# Substitutions in a minibinder against a DUF86 domain-containing protein

The target is a DUF86 domain-containing protein from Gammaproteobacteria.

Target sequence: MTDRVLQAKAEALQRCLARIRATCPATAEALSRDIDAQDIVSVNLIRAVQLAVDMASHATVAEGVPPPTTMAESFDRLADAGRIEPDLARRLRSAVGFRNLAVHAYDRMDWAVVHALATTRLGDLEALARALLVPPTPRAPSRR

Starting binder: NDLSKEEIEEIYEFLVDLKEIVKNGDLSEDEKKRIRKFIKKISVLFDEPRIKEILKEILKILNQ

The two are predicted to dock like this:
């Protein structure tokens, strides 16, 4: 059975990443001068992080793992369950930290920081989506 | 600031990742200058010792 909620979130996430890749200029300097690119990249990056959190929260229910106390703890729960690598969970928590800072202190954010994330960290969000679209492996007998 | 303890923990994780980006990246002098300014602008928002320490570590790397 395909999880339609998870599938829809993953498709929305991929659309966000595609918008970023299509729009983000080659350099931080170019991004700093292009208000349209700034808006598209920043909105879609923040939205993609939120979708990743929503996907992870949805998946922790399916795993039957202890509920997290924070949104970002969902990634740790999935790593404990073997669904993602611990290092990926840490980088996804980092993405939530970026989103928190961008929302609460966006007048202090710099386009070099945004550009660095938009060019080096989108793969982490893709890796989460890929991992969660594969159904959990049932506990099979260790024979055959 | 108005951030919860949990949000501050997550911001700390971001700053650890930013340190790795700065440490391993081929940053232009313009990018280094911008990130130094960013670090200084956000440093006044946080009293948590861990955040103050990681911000100092990032600046030390940028100034090398």
């Amino acid at each position: 059975m395909t999880d339609r909620v998870l599938q829809a979130k993953a498709e929305a996430l991929q659309r966000c990443l595609a918008r970023i890749r299509a729009t983000c200029p080659a350099t931080a300097e170019a991004l700093s001068r292009d208000i349209d690119a700034q808006d598209i990249v920043s909105v879609n990056l923040i939205r993609a992080v939120q979708l990743a959190v929503d996907m992870a929260s949805h998946a922790t229910v399916a795993e039957g793992v202890p509920p997290p106390t924070t949104m970002a703890e969902s990634f740790d729960r999935l790593a404990d369950a073997g669904r993602i690598e611990p290092d990926l969970a840490r980088r996804l928590r980092s993405a939530v930290g970026f989103r928190n800072l961008a929302v609460h202190a966006y007048d202090r954010m710099d386009w070099a920081v945004v550009h660095a994330l938009a060019t080096t960290r989108l793969g982490d969000l893709e890796a989460l989506a890929r991992a969660l679209l594969v159904p959990p492996t049932p506990r099979a007998p260790s024979r055959r | 600031n108005d951030l919860s303890k949990e949000e501050i923990e997550e911001i700390y994780e971001f700053l650890v990742d930013l340190k790795e980006i700065v440490k391993n990246g081929d940053l232009s002098e313009d990018e280094k200058k911008r990130i130094r300014k960013f670090i200084k602008k956000i440093s006044v928002l946080f009293d948590e010792p861990r955040i103050k320490e990681i911000l100092k570590e990032i600046l030390k790397i940028l100034n090398q």

All structures and binding effects described here are computed, not measured.

## E7I+E10I+I11T+F38V

Binder E7 and E10 meet target N100, E10 through a hydrogen bond, while I11 and F38 both pack against target L101. The variant is far inferior by the score and yields no reliable complex. Losing a hydrogen bond while shrinking two hydrophobic side chains may be too much.

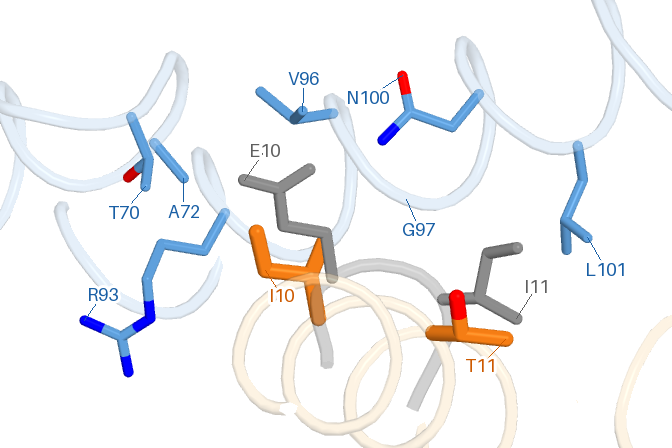
E10I and I11T near target V96, G97 and N100, with old side chains gray, new ones orange and target residues blue. Each close-up shows one of several predicted models, with close polar atoms joined by dashes; the text follows the consensus of the predictions, so the two can differ.

## E6I+F14Y+D17G+E31L

Binder E6 touches target T70, and E31 target A28. F14 lies against the target's S94, G97, F98, L101, V113 and L117, and D17 bonds to its S94 and R121. Predicted binding is sharply reduced, with no credible pose. Tyrosine may bring a hydroxyl into a largely nonpolar site, and glycine has no side chain to make the aspartate's bonds.

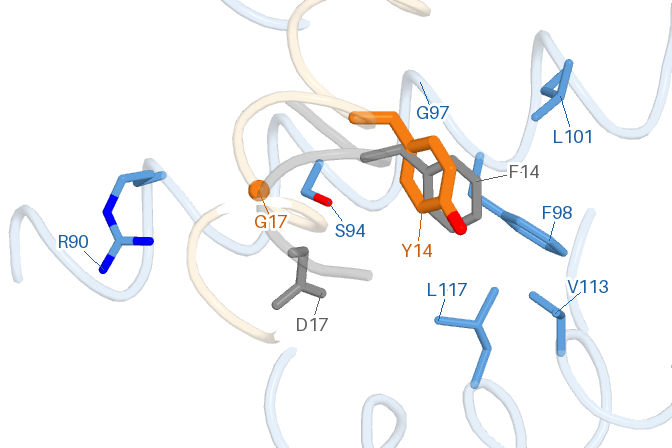
F14Y and D17G near target S94, F98 and L101.

## E7T+E13T+F14M+R34M

Besides E7 and F14, this changes binder E13, which grazes target R93, and R34, which hydrogen-bonds to target S32 and packs against D110. The set is predicted to be strongly deleterious, and placement becomes uncertain. Methionine probably replaces neither the flat ring nor the arginine's polar tip.

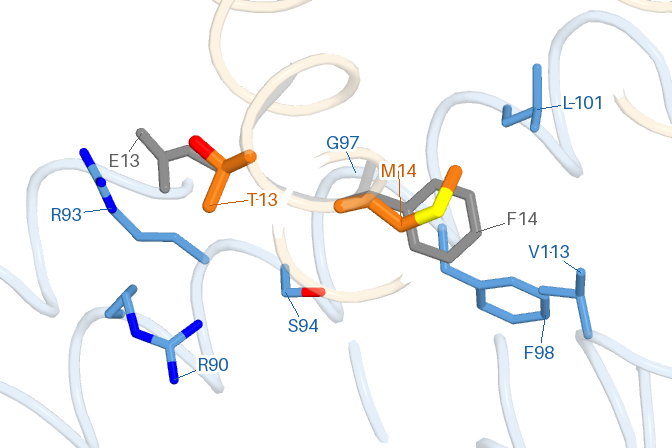
F14M and E13T near target R93, S94 and F98.

## L3T+E10F+E13D+D17E

Binder L3 rests on target H104, while E10, E13 and D17 line helix 1 opposite the target's N100, R93 and S94. Predicted affinity decreases greatly, and no dependable pose emerges. Phenylalanine cannot keep the N100 hydrogen bond, and glutamate may be too long at 17.

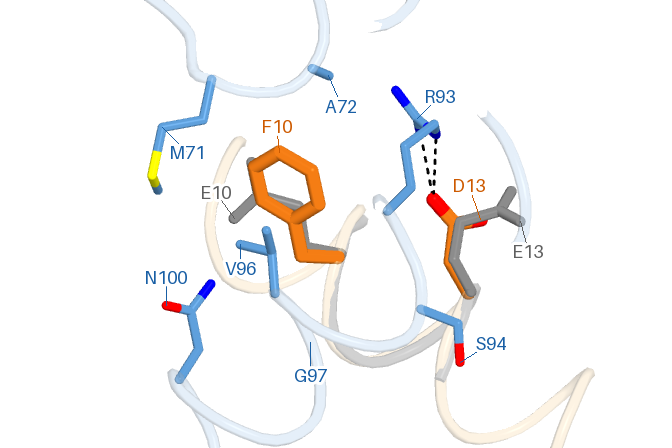
E10F and E13D near target R93, V96 and N100.

## E10Q+E13D+R34E+F38L

Binder E10 and E13 change again, along with R34, beside target D110, and F38, which covers target L101, M109 and V113. This variant is much less likely to bind, by the model, which cannot place it reliably. Putting a negative charge beside D110 is one plausible cause.

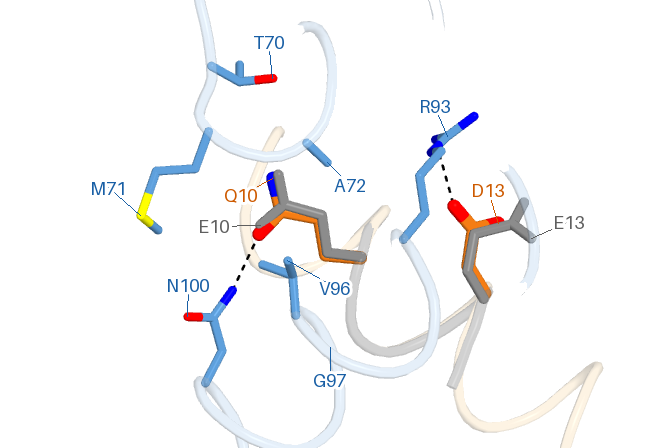
E10Q and E13D near target R93, V96 and N100.

## F14M+D17L+I21R+K41R

Along with F14 and its hydrophobic site, this alters binder D17 and I21, both against target R121, and K41, against target R108. Predicted binding is heavily reduced, with no trustworthy complex. Removing a salt bridge to R121 while adding a positive charge nearby probably hurts.

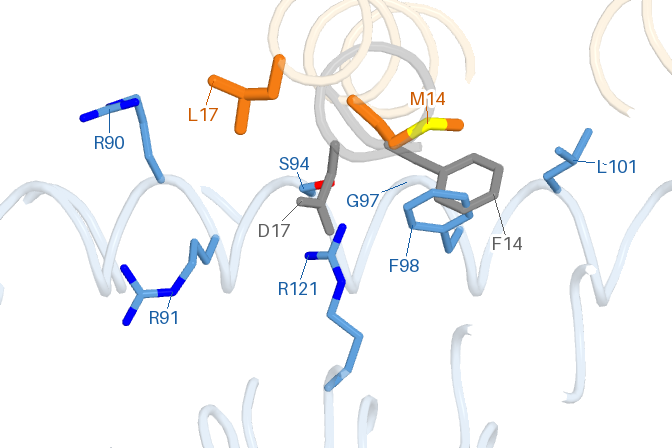
F14M and D17L near target S94, F98 and R121.

## L3F+E6D+K41R+V44P

Binder L3 and E6 touch target H104 and T70. On helix 2, K41 packs against target R108 and makes a backbone hydrogen bond to it, while V44 only brushes it. The combination is predicted to be beneficial and becomes the incumbent.

F3, D6 and R41 keep those contacts, and P44 makes no steady one. R41 adds a hydrogen bond to the backbone of target D107, and binder E7 trades packing on target N100 for a hydrogen bond to H104. Arginine's reach may help, but no substitution is isolated, and K41R was also in the preceding variant.

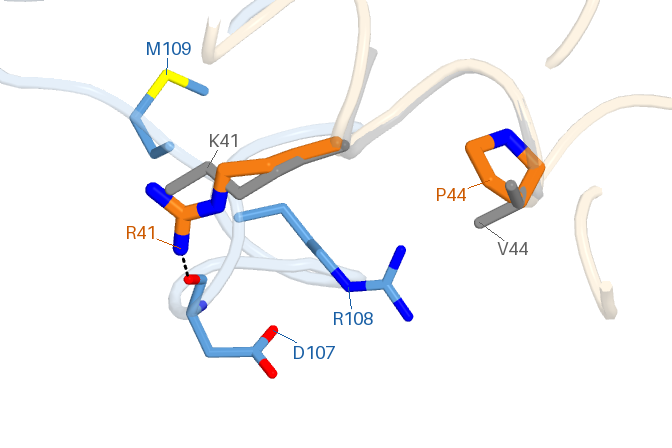
K41R and V44P near target D107, R108 and M109.

## D2H+D6Q+R34K+I42W

Binder D2 skims target H104, D6 touches T70, R34 bonds to target S32, and I42 lightly meets L101 and R108. The result is far inferior by the score. W42 packs against the target's L101, A105, R108 and M109, but K34 loses the S32 bond, and binder I21 and F38 shed contacts. The bulky indole may gain its contacts at the expense of the overall fit.

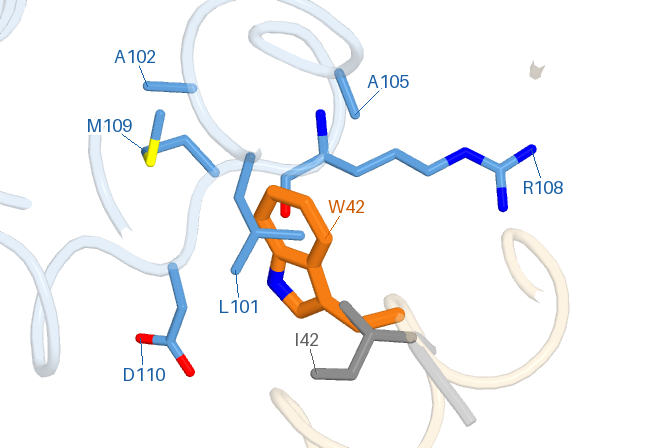
I42W near target L101, A105, R108 and M109.

## E10N+R34Y+R41A+L45E

Binder E10 and R34 hydrogen-bond to target N100 and S32, while R41 and L45 pack against target R108. Predicted affinity decreases steeply. N10 bonds to target R93 instead, and Y34 and A41 retain only glancing contacts. E45 forms a salt bridge with R108, apparently too little compensation.

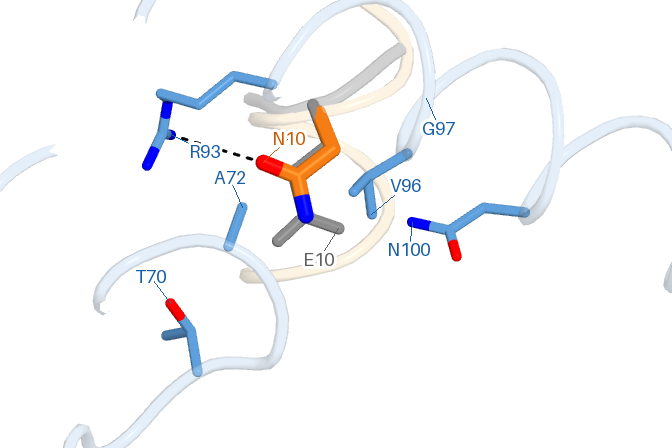
E10N near target R93, V96 and N100.

## I8Q+V22I+G25N+E31A

Binder I8, V22 and G25 have no steady target contact, and E31 packs against target A28. Predicted binding is improved, making this the incumbent. N25 grazes target T120, and A31 barely reaches the target. Binder I11 regains packing on target L101 as F38 loses it, and E7 gives up its H104 bond. These small shifts do not explain the gain.

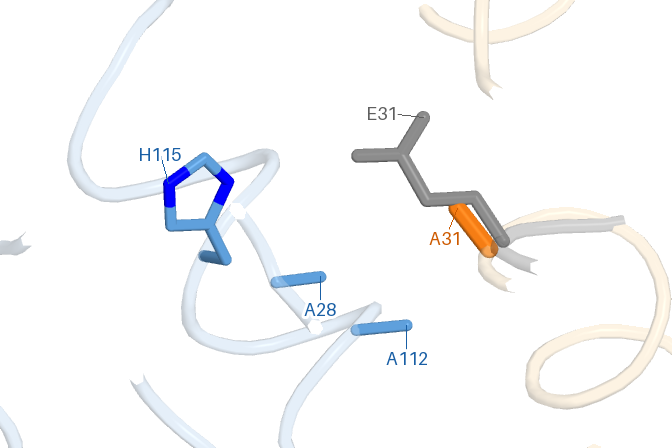
E31A near target A28 and A112.

## E10Y+I21F+D30N+I35L

Binder E10 bonds to target N100, I21 packs on R121, D30 sits near the like-charged target E29, and I35 skims A112 and V113. The variant is inferior by the score. Y10 packs against the target's A72, R93 and V96 without the hydrogen bond, F21 shifts to target A116, and binder R34 loses target S32. These losses may outweigh any relief of repulsion by N30.

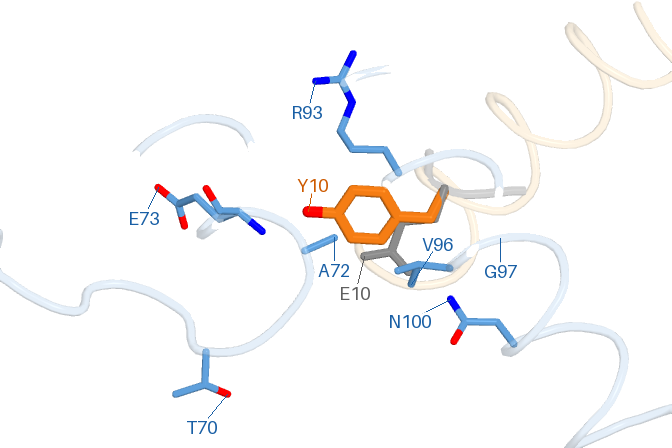
E10Y near target A72, R93 and V96.

## E13P+E20K+F38H+I42L

In the incumbent, binder E13 forms a salt bridge with target R93, E20 grazes R121, F38 packs on M109 and V113, and I42 brushes R108. The changes are predicted to be strongly deleterious. P13 loses the salt bridge, K20 approaches the positive target R90, and H38 turns to R108 and D110, although L42 gains L101. Proline may also distort helix 1, where E10 and I11 lose packing.

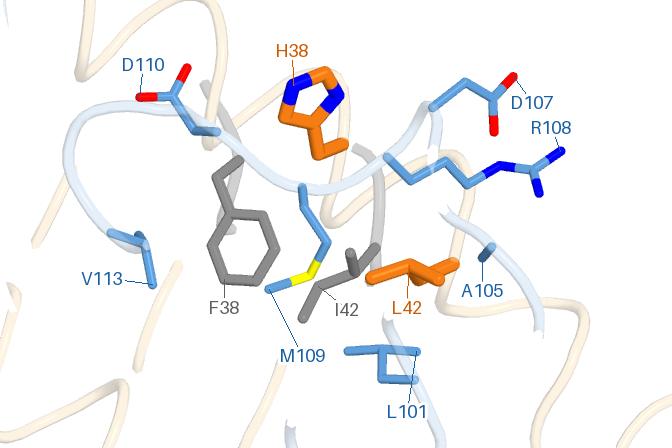
F38H and I42L near target L101, R108 and D110.

## S4T+D6E+A31E+I61V

Binder S4 and I61 make no steady target contact, D6 touches target T70, and A31 lightly meets target A28. Predicted binding is essentially unchanged, so the incumbent stays. E6 and E31 recover their starting contacts, suggesting that neither E6D nor E31A was essential to the earlier gains.

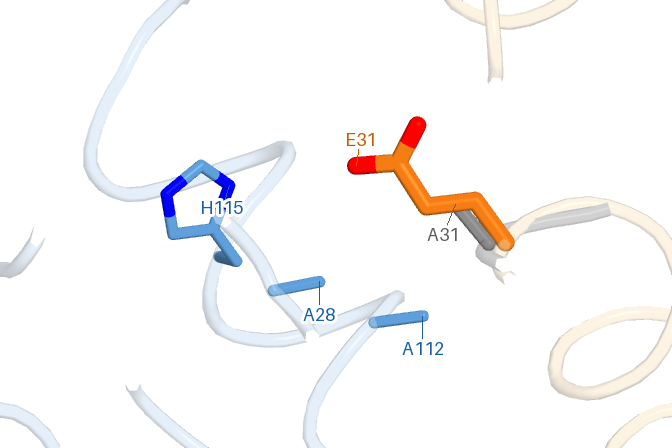
A31E near target A28 and A112.

## E13D+K60E+I61A+N63D

Binder E13 pairs with target R93, while K60, I61 and N63 lie on helix 3, clear of the target. The set is predicted to be neutral and is not carried forward. D13 keeps the salt bridge, so either acid seems to serve, and E13D probably did not drive the earlier losses.

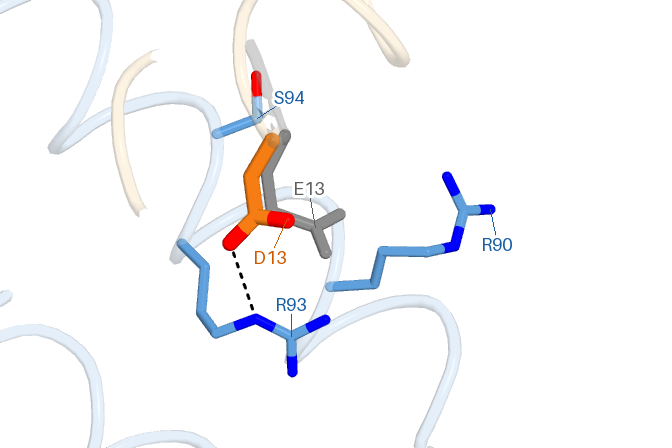
E13D near target R90, R93 and S94.

## D30P+A31G+F38Y+L45V

On helix 2, binder D30 and A31 lie near target E29, F38 covers M109 and V113, and L45 rests on R108. By the model, this variant is far less likely to bind. Y38 packs against the target's D107, R108 and M109 but leaves V113, while P30 and V45 lose steady contact. Adjacent proline and glycine may loosen the helix, and binder R34 loses its bond to target S32.

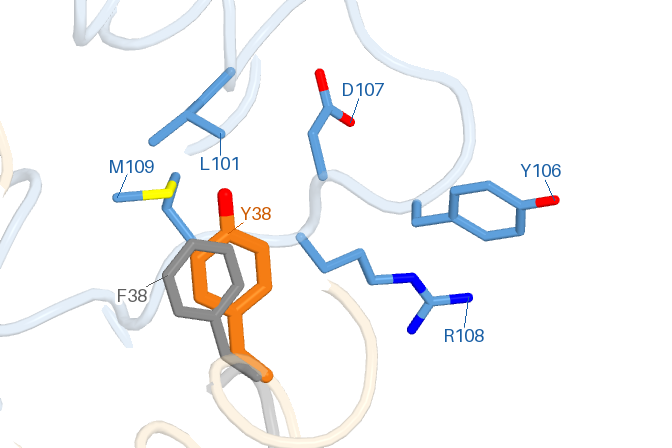
F38Y near target D107, R108 and M109, with the old binder laid onto the new pose.

## I11L+R34K+R41I+L45Y

Binder I11 packs against target G97, N100 and L101. R34 bonds to target S32 and now forms a salt bridge with D110, while R41 and L45 contact R108. Predicted affinity decreases drastically, leaving no reliable pose. Both variants carrying K34 fare badly, hinting that positive charge alone is insufficient there.

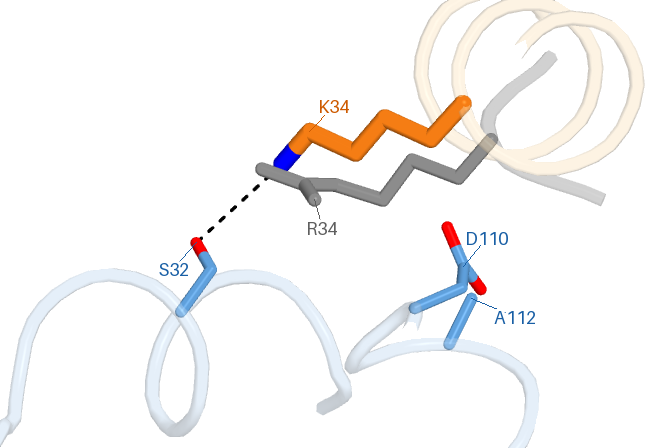
R34K near target S32, D110 and A112.

## I11V+I21P+N25G+D30E

Binder I11 spans target G97 to L101, I21 meets R121, N25 skims T120, and D30 neighbors target E29. The variant is much inferior by the score. V11 packs only on L101, P21 and G25 make no steady contact, and E30 still faces a like charge. Binder R34 loses both polar links. Reduced packing and a proline in helix 1 are likely contributors.

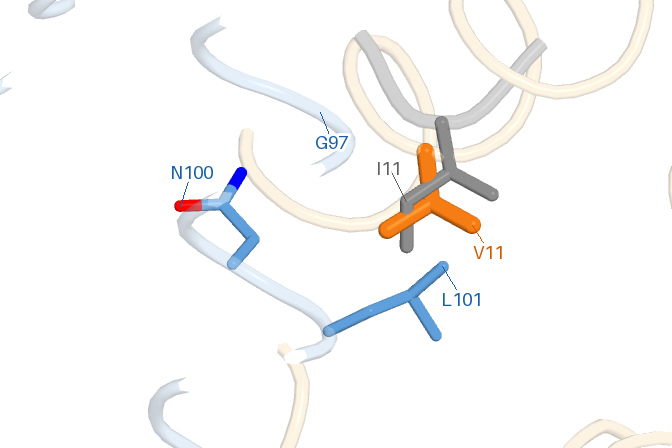
I11V near target G97, N100 and L101.

## What the target wants from a binder

The best design, superior to the start by the score and with a confidently predicted interface, carries L3F+E6D+K41R+V44P and I8Q+V22I+G25N+E31A.

Final binder: NDFSKDEQEEIYEFLVDLKEIIKNNDLSEDAKKRIRKFIKRISPLFDEPRIKEILKEILKILNQ

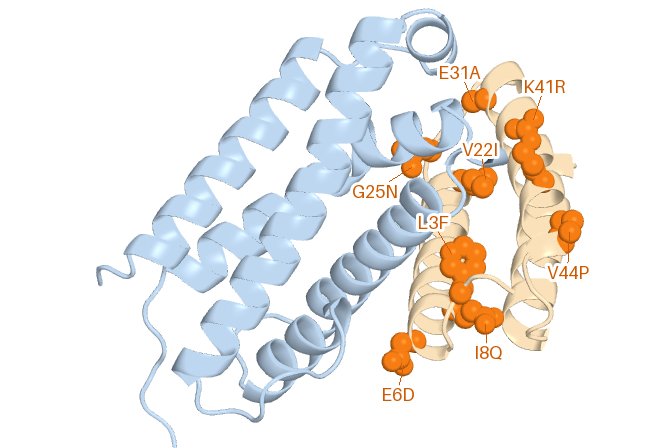
The whole final complex, with side chains that differ from the start shown as spheres.

Because substitutions always came in groups, preferences at single positions are inferences. The predictions favor a hydrophobic center on the binder: F14 against the target surface around F98, L101, V113 and L117, I11 over G97 and L101, and F38 on M109 and V113. Every variant that resized, reshaped or added polarity to these side chains fares worse.

Around that center, they favor matched polar partners: binder E10 for target N100, either acid at 13 for R93, D17 for S94 and R121, and R34 for target S32 and D110. At the edges, binder I21 packs on target R121, R41 and L45 on R108, and F3 on H104. Binder positions 6 and 31 and the end of helix 3 appear tolerant.

The predictions disfavor positive charges near target R90 and R121, prolines within helix 1, and extra bulk that adds local contacts while established ones are lost.